# Designing a minibinder against a Planctomycetia ECF-type sigma factor

The target is an RNA polymerase ECF-type sigma factor from Planctomycetia, and the sequence shown may be only one domain of it.

Target sequence: MDQFAAAPAPRYNEFIVEFSKNSRRVYGYIRTLAPNVNDANEVYQNVSLVLWNKFDEFLPGTNFFAWACQIAMFEVRKLRDAKARAKIFSDESLEALSAEFQSRDDNAAARIDALLECLDKLPAADRTLIDQRYFGDRKPPEIAQQIGRSLASVYRALARIHDLLLICVQRKVS

Starting binder design: MKKKENELTEKEFKKYLKLFIKDFKKYLKENPGKVEIEDIEDFIFSVFIFRVSFGSLKQYQRYLKEFEKVLK

In silico complex, binder last:
Amino acid sequence: MDQFAAAPAPRYNEFIVEFSKNSRRVYGYIRTLAPNVNDANEVYQNVSLVLWNKFDEFLPGTNFFAWACQIAMFEVRKLRDAKARAKIFSDESLEALSAEFQSRDDNAAARIDALLECLDKLPAADRTLIDQRYFGDRKPPEIAQQIGRSLASVYRALARIHDLLLICVQRKVS
Amino acid sequence: MKKKENELTEKEFKKYLKLFIKDFKKYLKENPGKVEIEDIEDFIFSVFIFRVSFGSLKQYQRYLKEFEKVLK
Repeated sequence: MDQFAAAPAPRYNEFIVEFSKNSRRVYGYIRTLAPNVNDANEVYQNVSLVLWNKFDEFLPGTNFFAWACQIAMFEVRKLRDAKARAKIFSDESLEALSAEFQSRDDNAAARIDALLECLDKLPAADRTLIDQRYFGDRKPPEIAQQIGRSLASVYRALARIHDLLLICVQRKVS
Repeated sequence: MKKKENELTEKEFKKYLKLFIKDFKKYLKENPGKVEIEDIEDFIFSVFIFRVSFGSLKQYQRYLKEFEKVLK
């Protein structure tokens, strides 16, 4: 199904403008609510499809990001019902995280961009480790066995990489 | 251009710690033997680093220590 071929020209162009302006903020919102990166990416794909398919319901002149957050919360709750790891957040926690994200400044997109750049600058061994952990969805014991390192060594490396990423991102958005 | 500090205030940190520990204890009770420390690391890391706005490395480490106490 061609998502973009179904819309008349004016609504298609309007969607592209709104989506381009907001897509990274929407992704950041989803990452806040869905801890596992593969889950967050799945939710983002589903949300993107829903936004396109329901764009004729979007009232022009209103807040596209707020509307997208409503759809994203619905998709996150569906994920939570389907996957045990996603149920660790109570409704109260999801609402608190949502409110915290929406109350902060509008630089969430810049922070996601900075994170991606920082990941690309990691030394090869560190990038491989973080990729297996967060994009390969592998648990530290499995990673330790695969790379021939102790579990304690893997945890220390992940903690160090987390620190490097936090510092790197903070420098780029300062 | 002004840049807001990303570190949580102590009040904010304690608010989120209390909330997340409550959720974690309930989740453990409802899912005996099904939660690993790795699931918690994904949770806390997502809050702190992939969102990039909710704290410092020291605060991340404080969360992990408190969650580990609940598991032990």

Structures and outcomes alike were computed with a structure prediction model, not measured, and may not reflect real binding.

## F50N + L57Q

The effect of F50N + L57Q on binding, judged against the starting design as the reference, was predicted to be neutral. F50, on the binder's helix 2, had packed against the target's R31 and L115. N50 gave up L115 but stayed on R31 and added a hydrogen bond to it. On helix 3, L57 had rested on the target's D163; Q57 hydrogen-bonded to D163 and also reached I167. The new polar contacts may have paid for the lost hydrophobic one. The reference stayed as it was.

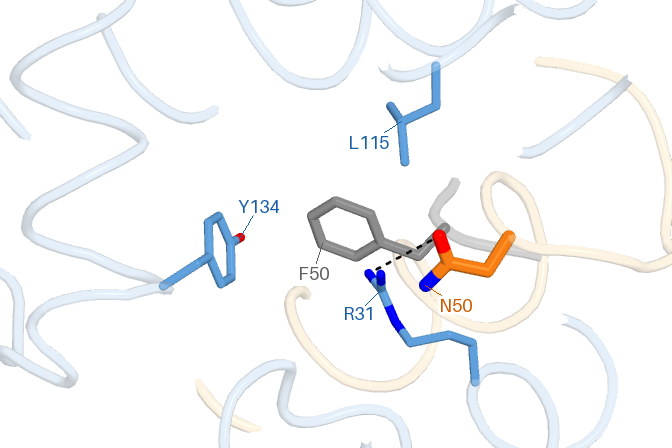
Close-up of F50N, with the old side chain gray, the new one orange and the target's R31, L115 and Y134 blue. Each close-up shows one of several predicted models, with close polar atoms joined by dashes; the discussion ignores those that don't recur across predictions.

## L8Q + F45S

Against the target, the L8Q + F45S design was predicted to perform worse than the reference. L8, in the loop before helix 1, had made only slight contact with the target's R104. F45, on helix 2, had packed against the target's Y134 and H162. Neither new side chain was placed reliably, so its contacts can't be read. Serine is small and polar, and probably could not replace the broad aromatic surface that F45 offered to Y134 and H162. The reference was kept.

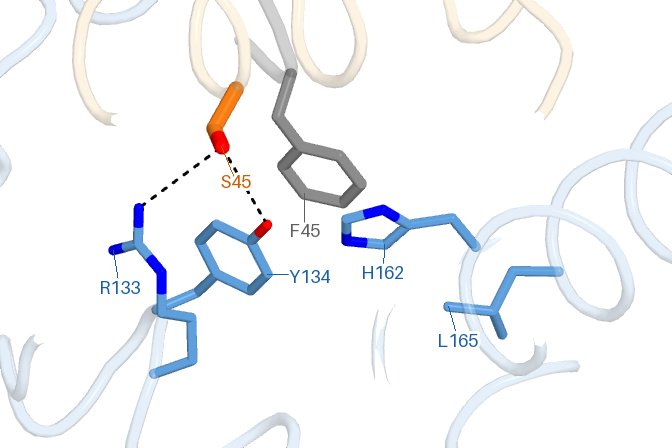
Close-up of F45S, with the target's R133, Y134, H162 and L165.

## L19I + E38R + F45M

For L19I + E38R + F45M, the model expected binding to fall. In the reference, L19 on helix 1 lay against the target's E92 and S93, and F45 on helix 2 against Y134 and H162. E38, at the start of helix 2, packed on the target's K139 and P140, while its backbone hydrogen-bonded to R133. The new contacts were too uncertain to describe. One likely problem was charge: E38R put a positive side chain beside the target's positive R133 and K139. The three substitutions were not separated, and none was carried forward.

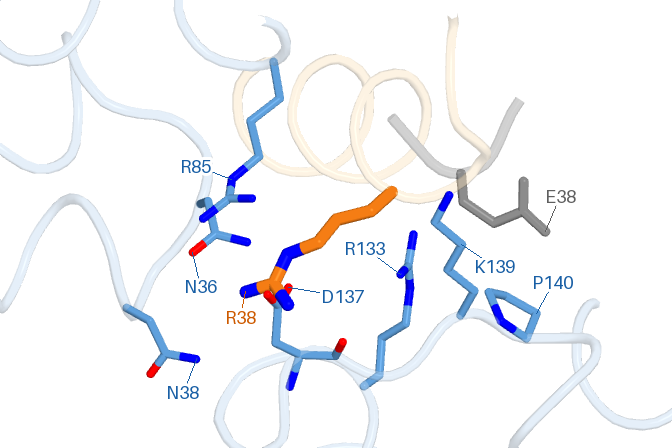
Close-up of E38R laid onto the earlier design's pose, with the target's N36, N38, R85, R133, D137, K139 and P140.

## D23L + E41D + F43L

For the D23L + E41D + F43L design, we'd expect binding to be far weaker than the reference's. D23, on helix 1, had hydrogen-bonded to the side chains of the target's S90 and S93 and to the backbone of S90. On helix 2, E41 had formed a salt bridge with R133 and packed on Y155, while F43 had sat against P35, I88 and F89. The model gave no dependable picture of the replacements. Leucine cannot make the hydrogen bonds of D23, which may explain part of the large drop, though the other two substitutions could have contributed. The reference did not change.

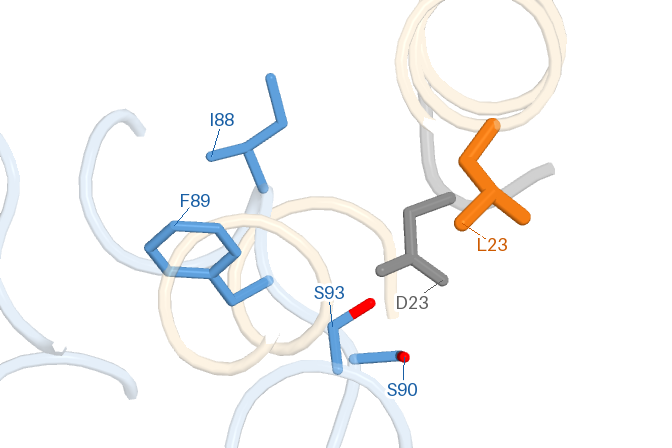
Close-up of D23L laid onto the earlier design's pose, with the target's I88, F89, S90 and S93.

## L19Q + E36L + D42Q

The L19Q + E36L + D42Q design was thought to leave this binder less able to bind the target. L19 had packed on the target's E92 and S93, and E36, in the loop before helix 2, had only brushed K139. D42, on helix 2, had formed a salt bridge with the target's R133. The positions of the new side chains were unclear. Glutamine carries no charge, so D42Q could not keep that salt bridge, a plausible but unisolated reason for the loss. The reference was retained.

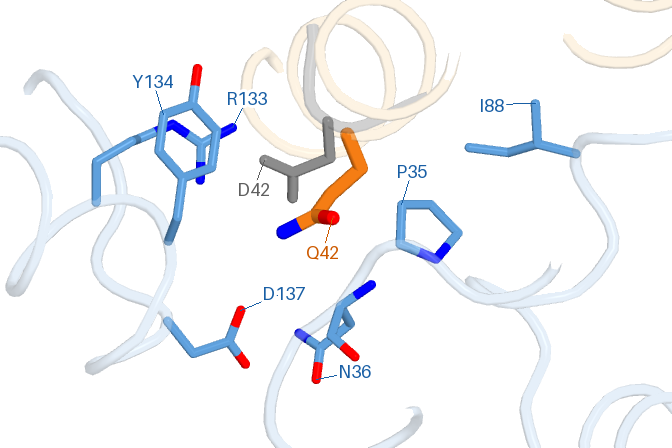
Close-up of D42Q, with the target's P35, N36, I88, R133, Y134 and D137.

## E41L + V52A

The effect of E41L + V52A on binding, judged against the reference, was predicted to be an improvement. L41 made no lasting contact with the target, so the salt bridge from E41 to R133 and the packing on Y155 were both lost. V52, further along helix 2, had packed on the target's R111 and V169; the smaller A52 made only light contact with D106, N107 and R111. The listed contacts therefore shrank and don't explain the gain. They do suggest that the salt bridge at binder position 41 was dispensable here. Both substitutions were carried forward into a new reference.

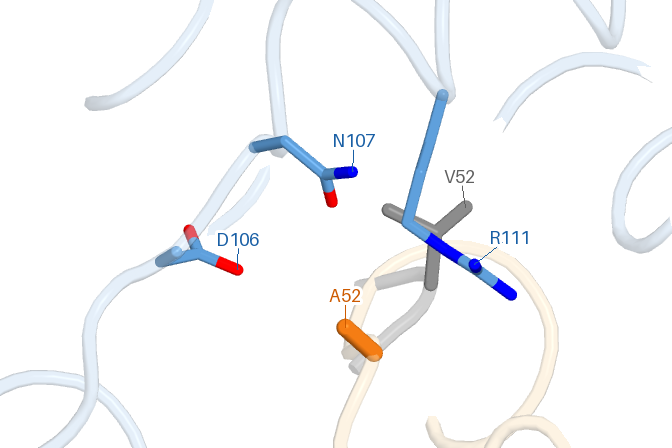
Close-up of V52A, with the old binder laid onto the new pose and the target's D106, N107 and R111.

## L19V + F43T + F50Y

Against the target, the L19V + F43T + F50Y design was predicted to perform far worse than the reference. L19 had packed on the target's E92 and S93, F43 on P35, F89 and L97, and F50 on G28, R31, I112 and L115. None of the replacements had a trustworthy position. Threonine is smaller and more polar than phenylalanine, so F43T probably suited the hydrophobic surface of P35, F89 and L97 poorly. How much each substitution cost remains unknown. The reference stood.

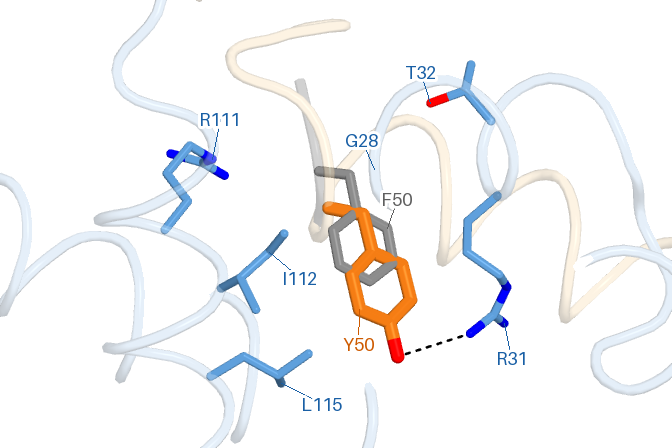
Close-up of F50Y, with the target's G28, R31, T32, R111, I112 and L115.

## K4S + Y27F + S53V

For K4S + Y27F + S53V, the model expected binding to fall sharply. K4, near the binder's start, had no lasting contact to lose. Y27, on helix 1, had hydrogen-bonded to the backbone of the target's A84 and packed on K87 and I88. S53, on helix 2, had hydrogen-bonded to E100 and packed on R104. The new contacts could not be read with confidence. Phenylalanine and valine side chains cannot form the hydrogen bonds seen at 27 and 53, but the result doesn't show whether either loss was decisive. Nothing was carried forward.

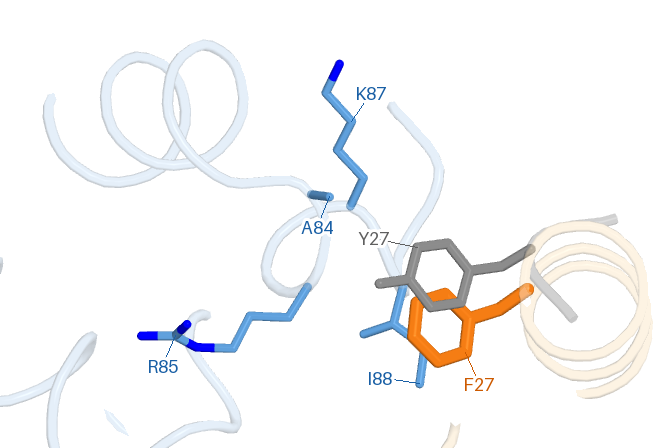
Close-up of Y27F, with the target's A84, R85, K87 and I88.

## Y27W + I37V + F43A

For the Y27W + I37V + F43A design, we'd expect binding to be stronger than the reference's. W27 kept the hydrogen bond to the backbone of the target's A84 and the packing on K87 and I88, and added R85. V37, on helix 2, lost the contact I37 had made with Y155. A43 still touched P35 and F89 but no longer L97. Nearby, the binder's F24 now packed on F89, V35 on A84 and S46 on P35. The larger aromatic surface of W27 may have helped, though the three changes came together. All three joined the reference.

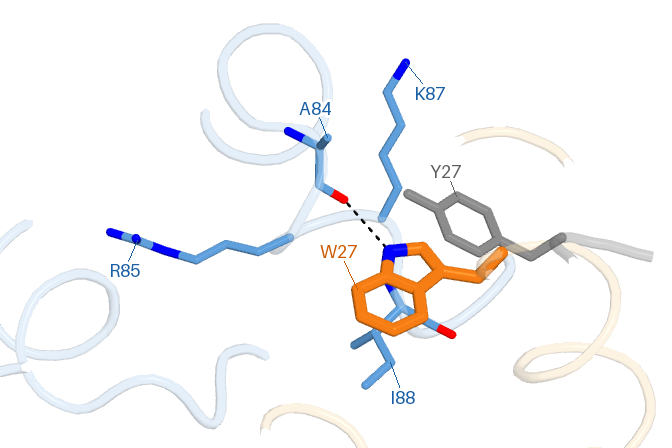
Close-up of Y27W, with the target's A84, R85, K87 and I88.

## W27F + F50W

The W27F + F50W design was thought to leave this binder far less able to bind the target. W27 had hydrogen-bonded to the backbone of the target's A84 and packed on R85, K87 and I88; F50 had packed on R31, I112 and L115. The model was unsure where either new side chain went. Tryptophan is bulkier than phenylalanine and may not have fitted the space F50 occupied, but the loss of W27 could also have mattered. The reference was unchanged.

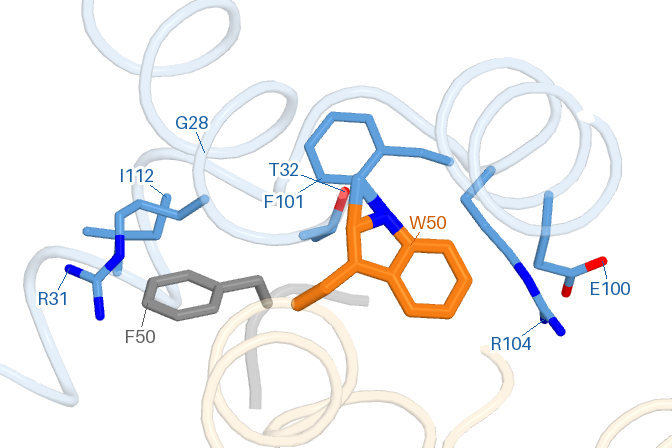
Close-up of F50W, with the target's G28, R31, T32, E100, F101, R104 and I112.

## N6T + F45M + A52W

The effect of N6T + F45M + A52W on binding, judged against the reference, was predicted to be a large reduction. A52 had packed on the target's R111; W52 covered R111, L115, L166 and V169. M45 kept only light contact with Y134 and H162, where F45 had packed on H162, L165 and L166. T6, in the first loop, just grazed R111. The binder also moved on the target: K22 gained a salt bridge with E92, while D23 and F24 lost F89 and E36 lost K139. The bulk of W52 may have forced that move, so its extra contacts came at a price. The reference remained.

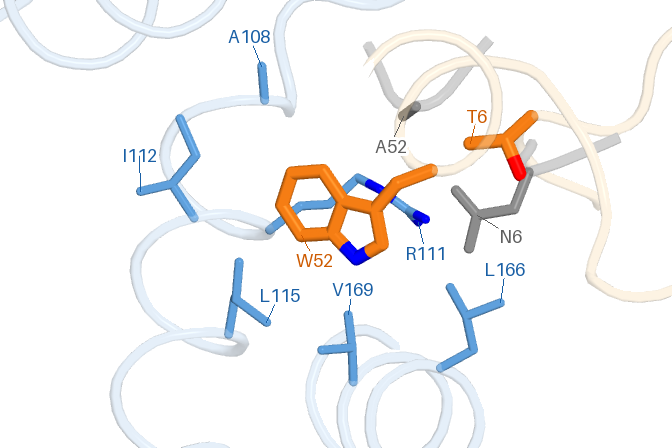
Close-up of N6T and A52W, with the old binder laid onto the new pose and the target's A108, R111, I112, L115, L166 and V169.

## W27F + R51F

Against the target, the W27F + R51F design was predicted to perform worse than the reference. F27 still packed on the target's K87 and I88, and touched A86, but lost the hydrogen bond to the backbone of A84. R51, on helix 2, had formed a salt bridge with E100, hydrogen-bonded to the backbones of E100 and F101, and packed on T32. F51 offered only faint contact with R111 and L166. The binder shifted, and F24 came away from I88 and F89. Phenylalanine cannot supply the charge or hydrogen bonds of R51, a possible contributor to the fall. Neither substitution was kept.

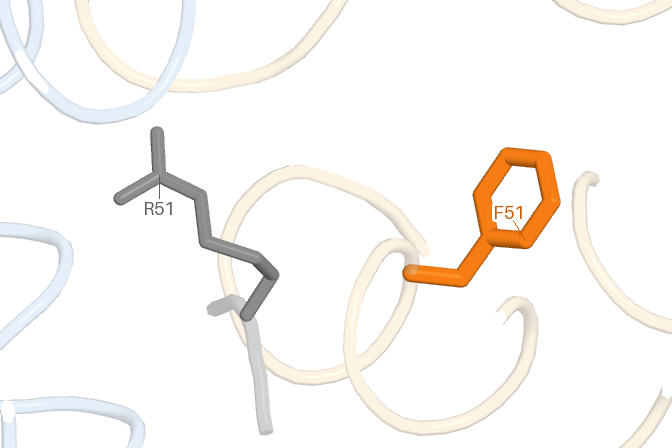
Close-up of R51F, with the old binder laid onto the new pose; no target residue is close enough to be drawn.

## D23E + A52G

For D23E + A52G, the model expected binding to fall sharply. D23 had hydrogen-bonded to the side chains of the target's S90 and S93 and the backbone of S90, and had packed on F89 and S90. A52 had packed on R111. The modelled interface was too uncertain to show what replaced these contacts. Glutamate keeps the negative charge but is longer, so it may not have fitted where aspartate did. A52G also removed a side chain, and the two effects can't be separated. The reference was kept.

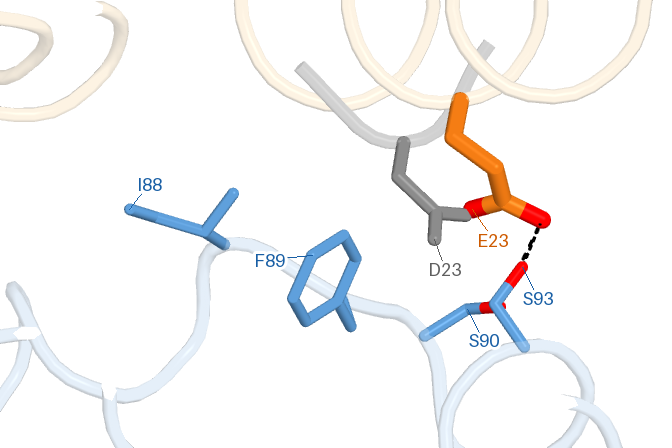
Close-up of D23E, with the target's I88, F89, S90 and S93.

## N6H + W27F + A52K

For the N6H + W27F + A52K design, we'd expect binding to be weaker than the reference's. F27 kept W27's packing on the target's R85, K87 and I88 but not its hydrogen bond to the backbone of A84. H6 only skimmed R104. K52 packed on N107 in place of A52's contact with R111. Elsewhere D39 gained packing on R85, while V35 lost A84 and Q61 lost a hydrogen bond to D163. A lysine near the target's positive R111 was probably unfavorable, though not the only possible cause. The reference didn't change.

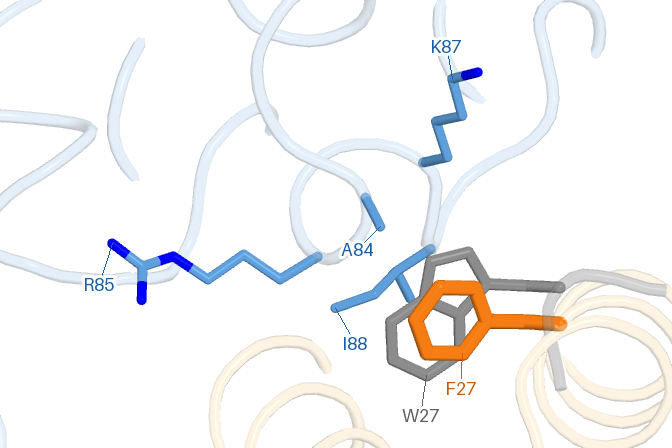
Close-up of W27F, with the target's A84, R85, K87 and I88.

## F50W + R51F + Y60F

The F50W + R51F + Y60F design was thought to leave this binder less able to bind the target. W50 packed on the target's L97 and E100 instead of R31, I112 and L115. F51 made no lasting contact, losing the salt bridge from R51 to E100, and F60, on helix 3, lost Y60's packing on L166. The binder shifted again. D39 reached R85, D42 reached P35 and S46 hydrogen-bonded to the backbone of T32, but F24 lost I88 and F89. The bulk of W50 may have contributed to the move. The reference stayed in place.

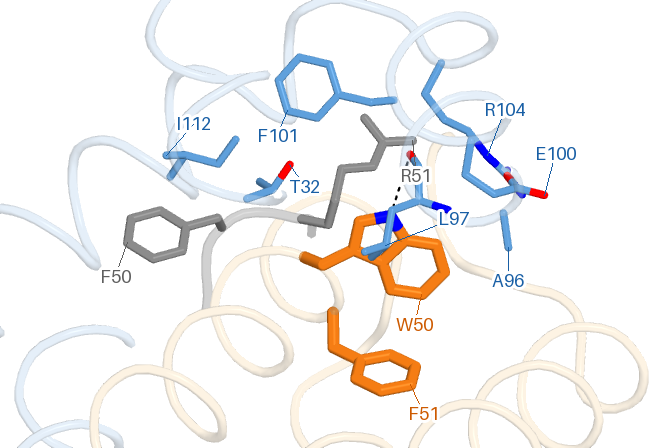
Close-up of F50W and R51F, with the target's T32, A96, L97, E100, F101, R104 and I112.

## A43F + R51H + S53V

The effect of A43F + R51H + S53V on binding, judged against the reference, was predicted to be an improvement. F43 packed on the target's I88 and F89. V53 gave up S53's hydrogen bond to E100 but packed on F101, A108 and I112, while its backbone hydrogen-bonded to R111. H51 lost the salt bridge to E100 and made only passing contact with R111 and L166. As the binder shifted, K4 formed a salt bridge with E100, D39 formed one with R85, and W27 hydrogen-bonded to the backbone of R85 instead of A84. Hydrophobic V53 suited its new surroundings, a likely but unisolated source of the gain. All three substitutions entered the reference.

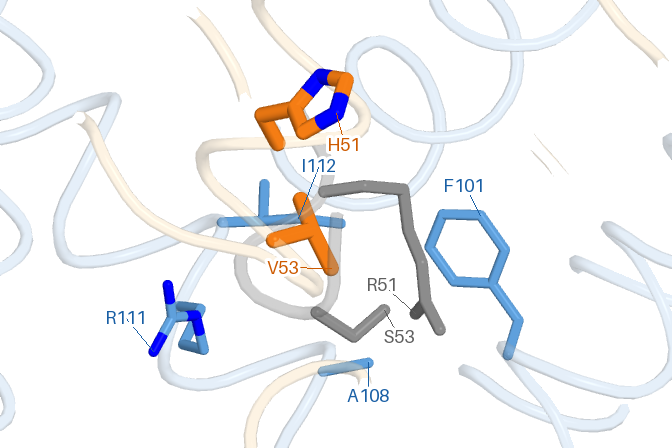
Close-up of R51H and S53V, with the old binder laid onto the new pose and the target's F101, A108, R111 and I112.

## E7D + Y16F + W27F

Against the target, the E7D + Y16F + W27F design was predicted to perform on par with the reference. D7, in the first loop, formed a salt bridge with the target's R111, where E7 had barely met R104. F16, on helix 1, packed on A96, L97 and E100 but lost Y16's hydrogen bonds to E100 and the backbone of A96. F27 packed on K87, without W27's contact with I88 or its hydrogen bond to the backbone of R85. The new salt bridge may have offset some of these losses. The reference was not replaced.

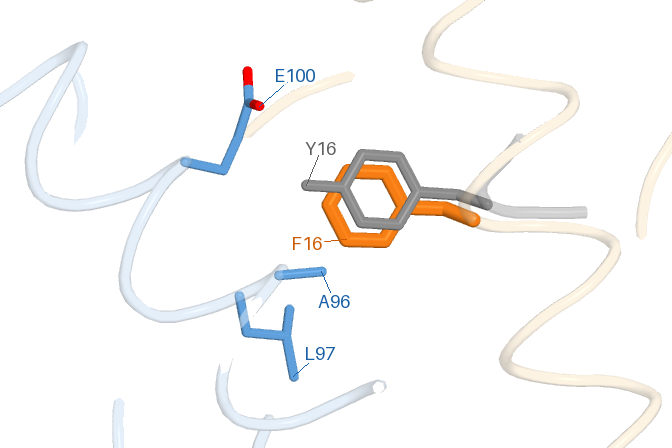
Close-up of Y16F, with the target's A96, L97 and E100.

## The best design

The best design was the reference set by A43F + R51H + S53V. It was predicted to bind far better than the starting design, from which it differed by Y27W, I37V, E41L, R51H, V52A and S53V. Position 43 had returned to its original phenylalanine.

Best binder design: MKKKENELTEKEFKKYLKLFIKDFKKWLKENPGKVEVEDILDFIFSVFIFHAVFGSLKQYQRYLKEFEKVLK

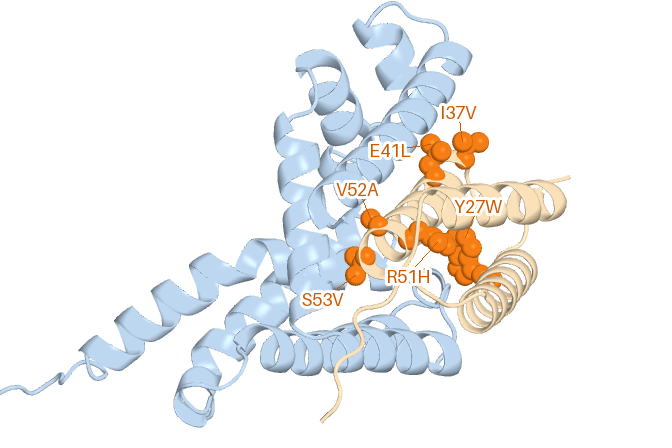
The whole complex of the final design, target pale blue and binder pale orange, with the side chains that differ from the start as orange spheres.

## What this target wants from a binder

On helix 1, the predictions favor aspartate at binder position 23, facing the target's S90 and S93. Leucine and the longer glutamate both appeared in much weaker designs, each time with other changes. Leucine at 19 also looks worth keeping, since isoleucine, glutamine and valine appeared only in designs that lost ground. Position 27 calls for an aromatic residue near the target's R85, K87 and I88. Tryptophan is the choice in the best design, but phenylalanine was tolerated in one combination, so its advantage is unproven.

On helix 2, the predictions favor phenylalanine at 45, near the target's Y134; serine and methionine both accompanied losses. Position 43 faces the hydrophobic I88 and F89. Phenylalanine and alanine each featured in an improvement, while leucine and threonine came with large losses. Position 52 seems to need a small, nonpolar residue: alanine did well, whereas tryptophan, lysine and glycine all came in weaker designs. Next to it, valine at 53 can pack on F101, A108 and I112, but it also appeared in one poor combination, so its value may depend on its surroundings. At 50, phenylalanine is the safer choice. Asparagine was tolerated once, but tyrosine and tryptophan accompanied losses.

Charge matters most clearly around the target's R133 and K139. Acidic residues at 38 and 42 suit that patch, and the designs with arginine at 38 or uncharged glutamine at 42 were predicted to be weaker. Yet not every salt bridge is needed: the improved designs gave up those at 41 and 51. At 51, histidine was accepted, while phenylalanine twice came with a loss.

The predictions therefore favor keeping D23 and the aromatic contacts, matching acidic side chains to the R133 patch, and avoiding bulk or charge at 52. Because most substitutions were tested together, single changes at these positions would be the most informative next designs.